Side-chain recognition between an antibody Fv and a DUF5348 protein

The target was a DUF5348 domain-containing protein from Bacillales: MKRKIEMCFDPDQDRWYVELNGRNFGLHCGEGFDLYIGGEPFPCRLEMDRHYYIILKDVRFNLRKSDKYMVNV

The starting Fv, numbered sequentially along each chain (H: for heavy, L: for light, with target residues unprefixed), was: VH: QVQLVQSGAEVKKPGASVKVSCKASGYTITKHNINWVRQAPGQGLEWMGEIYPHVGYAYYDEKFQGRVTMTRDTSISTAYMELSRLRSDDTAVYYCARGDWRTDKAFKYWGQGTTVTVSS VL: DIQMTQSPSFLSASVGDRVTITCRASQSIKSWLAWYQQKPEKAPKRLIYKASTLSSGVPSRFSGSGSGTEFTLTISSLQPEDFATYYCQQDYTEDVTFGQGTKLEIK

Structure prediction before any mutation:
């Protein structure tokens, strides 16, 4: 079963989302998921201050609105 | 005390590559991202990109995309910036820099700088 | 991209003067602005972050104010060691940008 999906930023909703079966589902701050870096999943949690970031291995990782991230929600 | 110590000055010809090192001490390198900033002679500061050493993920400013590679070796607490296909206008002082957790992009700590001269 | 514009580009002043340097952002950065001092052949030194918070070890004659798009760095009484170039920097977005600099020279 494939668990990797693409997480994108929606500028109209000011929110990160994933697409599942043709529908967009927004992610909320405090929500946990896996982020794939180099094909390896890392548990992380979405947060926001002046812009969106995740906490990954207890360290800040800033999300970039123009990038797409492979995740497992 | 946090310190960032960079490698020595480099002289390069156009078309070559340069790799600058930044050794971190006084903290665990995986706890904070490392930013790279350059300054051409008589010019201002220009942000090049950053690396997240805990995962080895790097983000580059658009101006340097395709020419810059940022890496790290956590076993020796060192970050690297490599700039390829050098041109004369890449002559600059190159700095590594770091902020704190909540002000990660307001750089409190700077390396001493590495002068890279690109000349024919 | 957020453009940061400093004024003046050059400033000539005497020891003891009160000096104000301004920084304008092309769009609101709220209070996410830092000020740096740089002396020749040295790395920048952070003076102020979050628009008005003084970095540790920085003399109290330095202060910052402003929010949104307009910010000021004030030196209340210039000292000989304050002659340097000053940069503002927004850290509101992922793509950090610096002002072009203000060179403060002795009159």

All structures were modeled, so every effect on binding is a prediction rather than a measurement.

In the first round, H:Tyr52Val and H:Tyr57Ile, both in CDR-H2, were together expected to weaken binding. H:Tyr52 had lain against Arg60 and Phe61 and hydrogen-bonded to Asn62, while H:Tyr57 had covered Ile37 and Phe61. The variant could not be placed reliably, so lost aromatic packing was only a plausible cause.

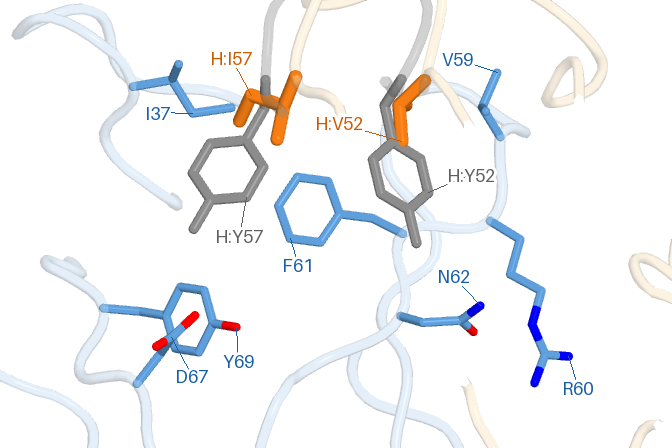
H:Tyr52Val and H:Tyr57Ile near Ile37, Phe61 and Asn62, with old side chains gray, new ones orange and target residues blue. Each close-up shows one of several predicted models, with close polar atoms joined by dashes; the discussion ignores those that don't recur across predictions.

Pairing H:Arg102Ile in CDR-H3 with L:Trp32Tyr in CDR-L1 weakened predicted binding. The tryptophan had rested against Arg50, which H:Arg102 only grazed. No dependable pose emerged, and the round could not separate the mutations.

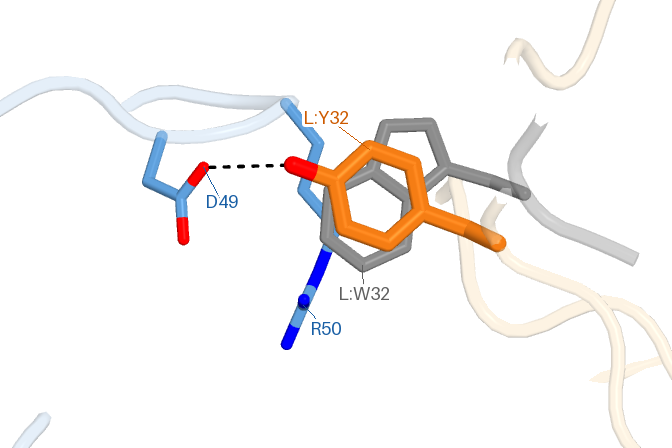
L:Trp32Tyr beside Asp49 and Arg50.

Computed affinity after L:Glu94His, in CDR-L3, stood below that of the baseline. The glutamate had lain against Arg64, so removing its charge may have cost an attraction, although the histidine's placement was uncertain.

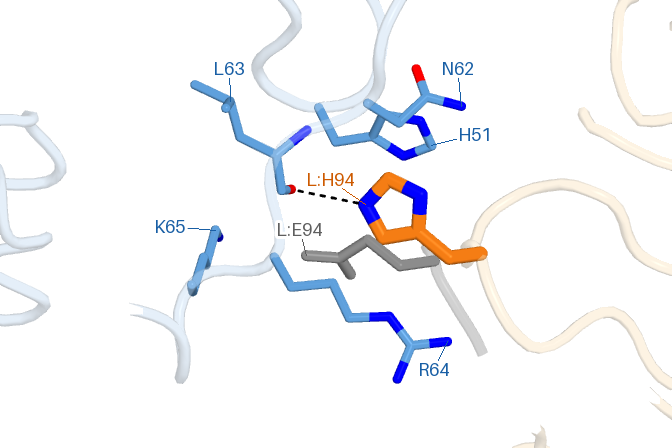
L:Glu94His near Arg64 and Lys65.

Alone, L:Trp32Tyr looked like neither a better nor a worse binder in the model, and it was not kept. Tyrosine met Arg50 as tryptophan had, consistent with either ring suiting a cation. This implicated H:Arg102Ile, or the combination, in the earlier loss.

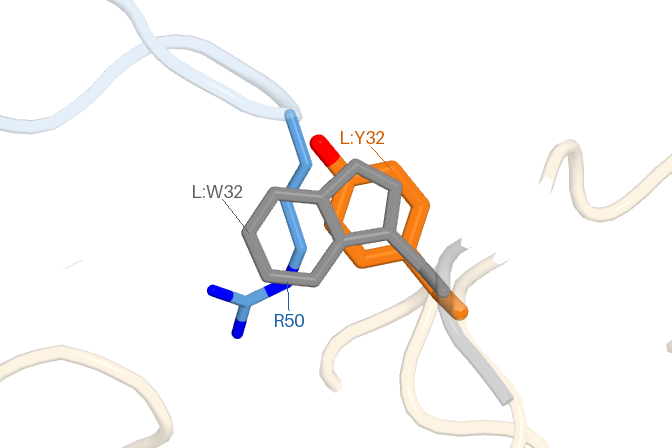
L:Trp32Tyr with Arg50.

H:Tyr52Arg was expected to weaken binding. The model settled on no trustworthy arrangement, but a flexible cation was probably a poor substitute for a ring beside Phe61 and the positive Arg60.

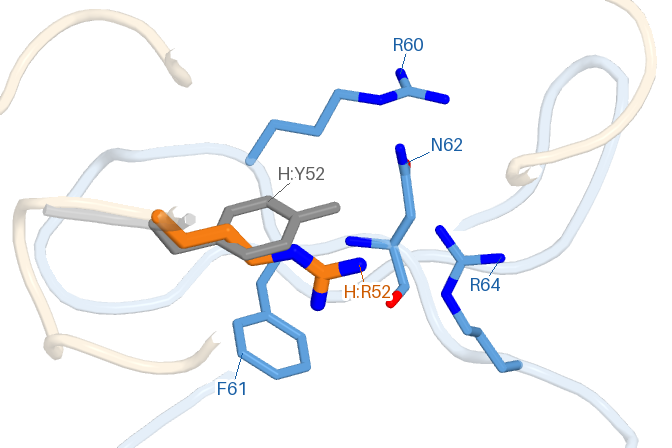
H:Tyr52Arg, overlaid on the earlier pose, near Arg60, Phe61 and Asn62.

Combining H:Lys105His in CDR-H3 with L:Thr93Ser in CDR-L3 strengthened predicted binding, and both entered the baseline. The lysine had held a positive charge near Arg64, whereas histidine hydrogen-bonded to Arg50. Serine, like threonine, only brushed His51, and H:Tyr59 gained contact with Asn62. Relief of charge repulsion was a likely explanation, though neither mutation was tested alone.

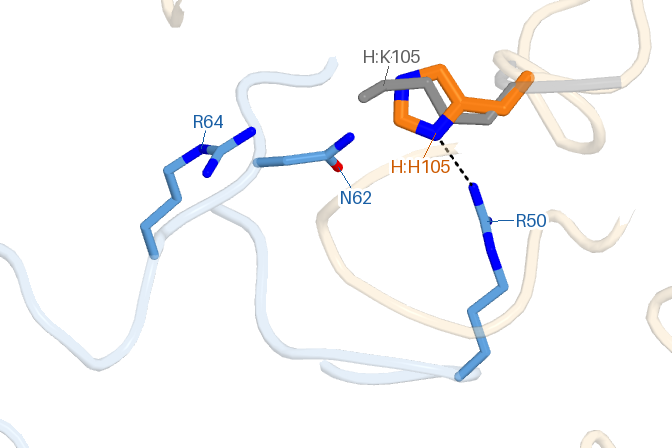
H:Lys105His among Arg50, Asn62 and Arg64.

Modeled affinity after H:Tyr59Val in CDR-H2 and L:Tyr92Glu in CDR-L3 fell below the new baseline. Valine still touched Arg64 but lacked the tyrosine's wider packing and its hydrogen bonds to Tyr69 and the Asn62 backbone. L:Glu92 traded packing against Arg50 for a backbone hydrogen bond to His51. Other CDR-H2 contacts lapsed, and new salt bridges to Asp49 and Arg50 elsewhere evidently did not compensate.

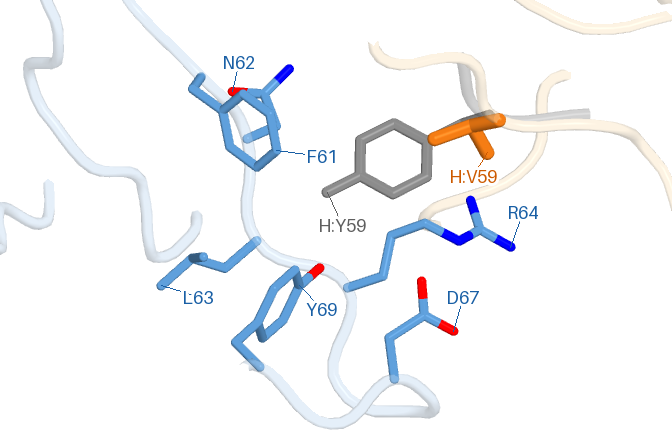
H:Tyr59Val near Asn62, Arg64 and Tyr69.

The CDR-H2 variant H:His54Leu looked like a far better binder in the model and became the baseline. Both side chains lay against Leu56, Lys57 and Val59, so the contacts alone did not explain the gain. Leucine may have better matched this largely aliphatic surface, where burying a polar imidazole would carry a desolvation cost.

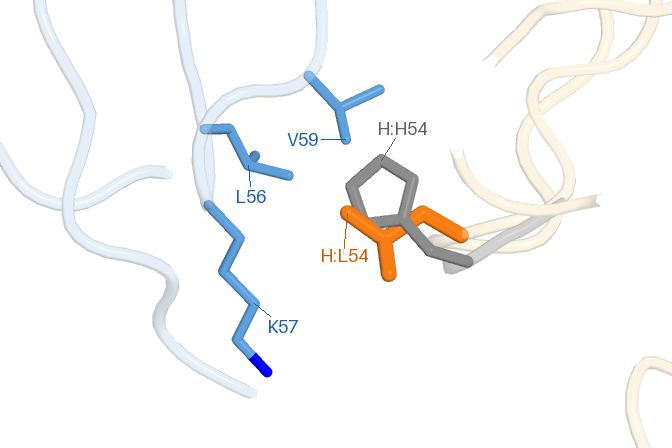
H:His54Leu beside Leu56, Lys57 and Val59.

At the neighboring position, H:Val55Trp was expected to weaken binding. Tryptophan retained the valine's contacts with Ile37, Leu56 and Phe61 but lost Phe42. H:Tyr52 also left Arg60 and H:Tyr59 lost its hydrogen bonds, suggesting that the added bulk disturbed the loop's fit.

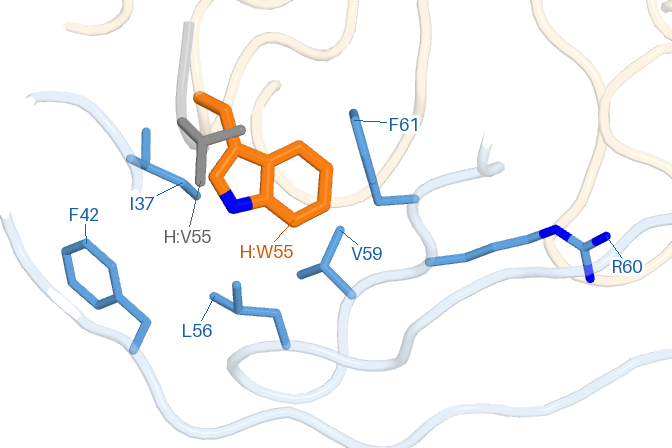
H:Val55Trp among Ile37, Phe42, Leu56 and Phe61.

The CDR-H2 mutation H:Tyr52Trp greatly weakened predicted binding. The indole kept Phe61 and reached Ile54, Leu56 and Val59, but gave up Arg60 and the hydrogen bonds to Asn62. H:Val55 lost Phe61, and the hydrogen bonds from H:Tyr59 disappeared. Extra hydrophobic contact apparently could not replace the tyrosine's more exact fit.

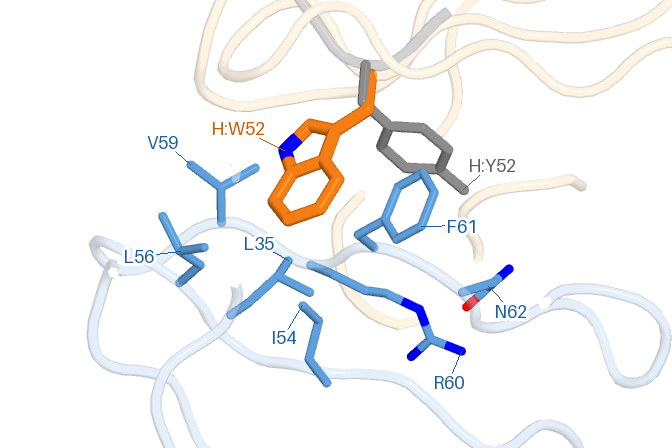
H:Tyr52Trp near Leu56, Val59, Phe61 and Asn62.

Computed affinity after H:Tyr52Phe with H:Tyr59Phe stood far below that of the baseline. H:Phe52 lay against Val59, Arg60 and Phe61, and H:Phe59 against Arg64, but the hydrogen bonds these positions had made to Asn62 and Tyr69 were gone. Since only hydroxyl groups had been removed, at least one of them appeared important.

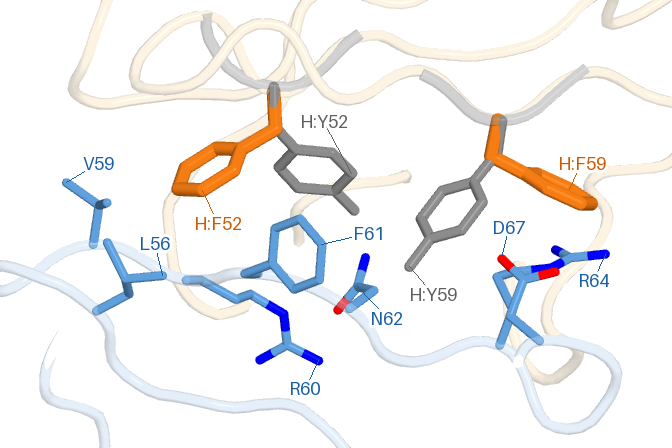
H:Tyr52Phe and H:Tyr59Phe along Arg60, Phe61, Asn62 and Arg64.

By itself, H:Tyr59Val looked about as good a binder as the baseline in the model, and it was not adopted. Valine kept only the Arg64 contact, so this tyrosine's hydrogen bonds seemed dispensable. By inference, H:Tyr52Phe and L:Tyr92Glu were the likelier liabilities in the earlier pairs, although neither was isolated.

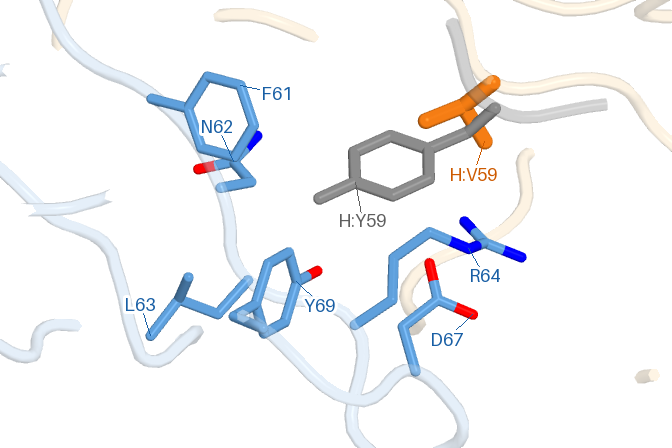
H:Tyr59Val with Asn62, Arg64 and Tyr69.

H:Tyr57Trp was expected to improve binding and was carried forward. The indole gave up a hydrogen bond to Asp67, kept Ile37 and Phe61, and extended to Leu35 and Tyr69. Broader coverage of these hydrophobic strand residues seemingly outweighed that loss, along with the lapse of contacts from H:Tyr52 to Arg60 and from H:Tyr59 to the Asn62 backbone.

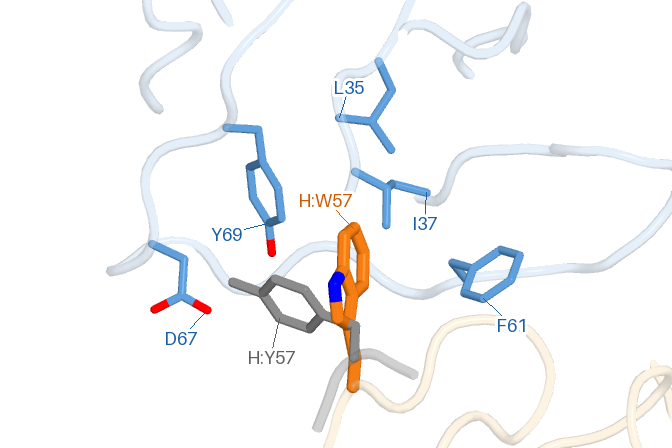
H:Tyr57Trp among Leu35, Ile37, Phe61 and Tyr69.

Together, H:Tyr52Val in CDR-H2 and H:Asp104Tyr in CDR-H3 weakened predicted binding. Valine touched Phe61 but made no hydrogen bonds to Asn62. The new tyrosine lay along Arg60, Phe61 and Asn62 and bonded to the Asn62 backbone, but forfeited the aspartate's salt bridges to Arg50 and Arg60. Either mutation could have been responsible.

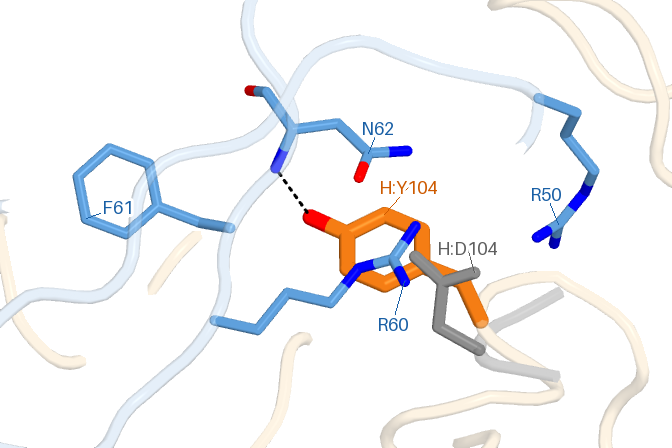
H:Asp104Tyr near Arg50, Arg60 and Asn62.

Modeled affinity after L:Trp32Tyr with L:Ser93Lys stood far below the baseline. The ring still met Arg50, and the backbone of L:Lys93 still bonded to His51, so the contacts offered no explanation. Because L:Trp32Tyr had been neutral on an earlier baseline, suspicion fell on the added positive charge or on the combination.

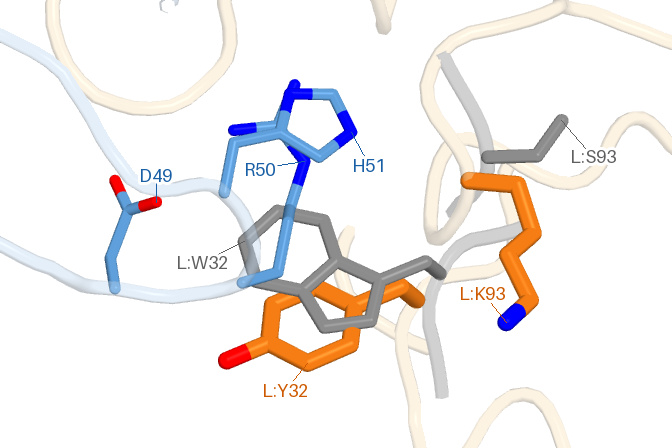
L:Trp32Tyr and L:Ser93Lys beside Asp49, Arg50 and His51.

The variant carrying H:Tyr59Phe and H:Asp104Leu looked like a worse binder in the model. Phenylalanine preserved the Arg64 contact. Leucine still touched Arg60 but lost the aspartate's salt bridges and its hydrogen bond to Asn62, and H:Tyr52 also lost a bond to that residue. The missing carboxylate was the likelier cause, given the earlier tolerance of H:Tyr59Val.

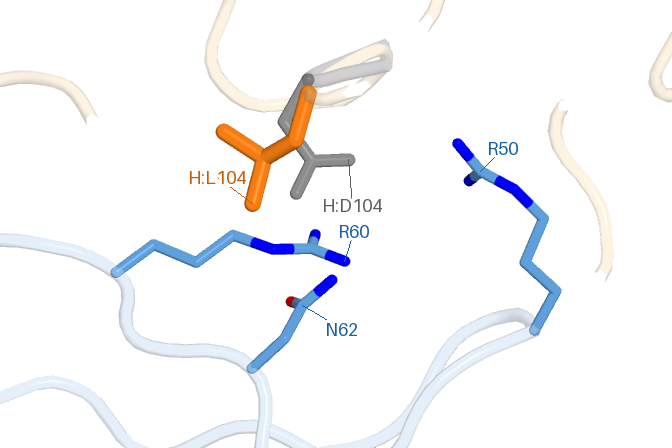
H:Asp104Leu among Arg50, Arg60 and Asn62.

L:Trp32Lys was expected to weaken binding greatly. No reliable pose was obtained, but replacing the aromatic partner of Arg50 with a cation plausibly turned attraction into repulsion.

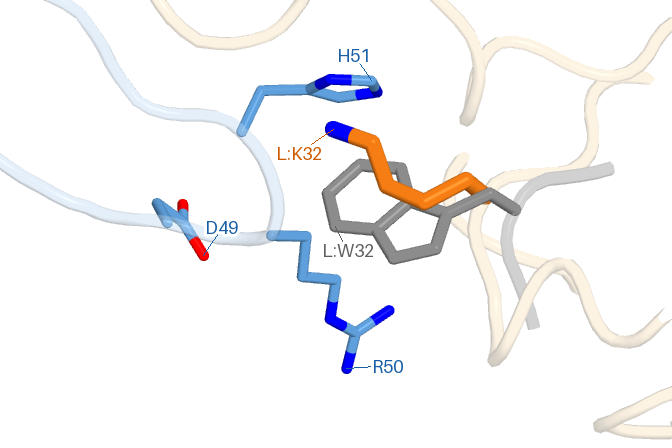
L:Trp32Lys near Asp49, Arg50 and His51.

The best design of the series carried H:His54Leu, H:Tyr57Trp, H:Lys105His and L:Thr93Ser. Its interface was modeled with confidence, and it was predicted to bind far better than the starting Fv. Its sequence was: VH: QVQLVQSGAEVKKPGASVKVSCKASGYTITKHNINWVRQAPGQGLEWMGEIYPLVGWAYYDEKFQGRVTMTRDTSISTAYMELSRLRSDDTAVYYCARGDWRTDHAFKYWGQGTTVTVSS VL: DIQMTQSPSFLSASVGDRVTITCRASQSIKSWLAWYQQKPEKAPKRLIYKASTLSSGVPSRFSGSGSGTEFTLTISSLQPEDFATYYCQQDYSEDVTFGQGTKLEIK

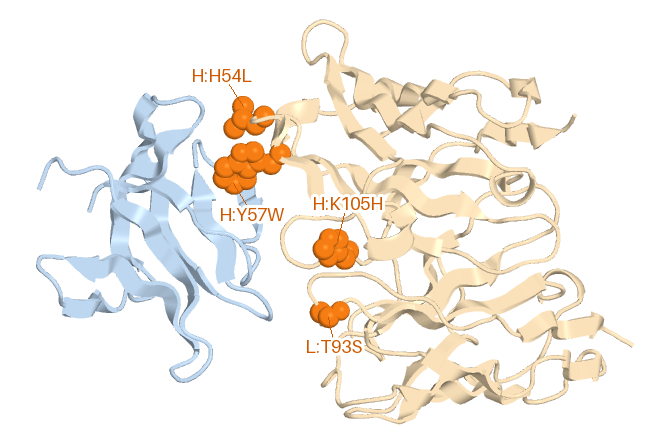
The final complex, with the target pale blue, the binder pale orange and side chains that differ from the start as orange spheres.

Overall, the predictions favored a binder that covered the target's hydrophobic strands with CDR-H2. That meant leucine at H:54 against Val59, compact valine rather than tryptophan at H:55, and a broad indole at H:57 over Leu35, Ile37, Phe61 and Tyr69. H:52 was best left as tyrosine, with its ring on Phe61 and its hydroxyl toward Asn62, since every variant that replaced it fared worse. H:59 was more forgiving and accepted valine.

Around Arg50, Arg60 and Arg64, the predictions favored acidic and aromatic partners: aspartate at H:104, glutamate at L:94, and rings at L:32 and L:92, though the evidence for H:104 and L:92 came only from paired mutations. H:Trp101 on the strands and the salt bridge from L:Asp95 to Arg64 were present in the best design but never varied. The models disfavored cations at H:52 and L:32, and probably also lysine at H:105 and L:93, close to these target arginines.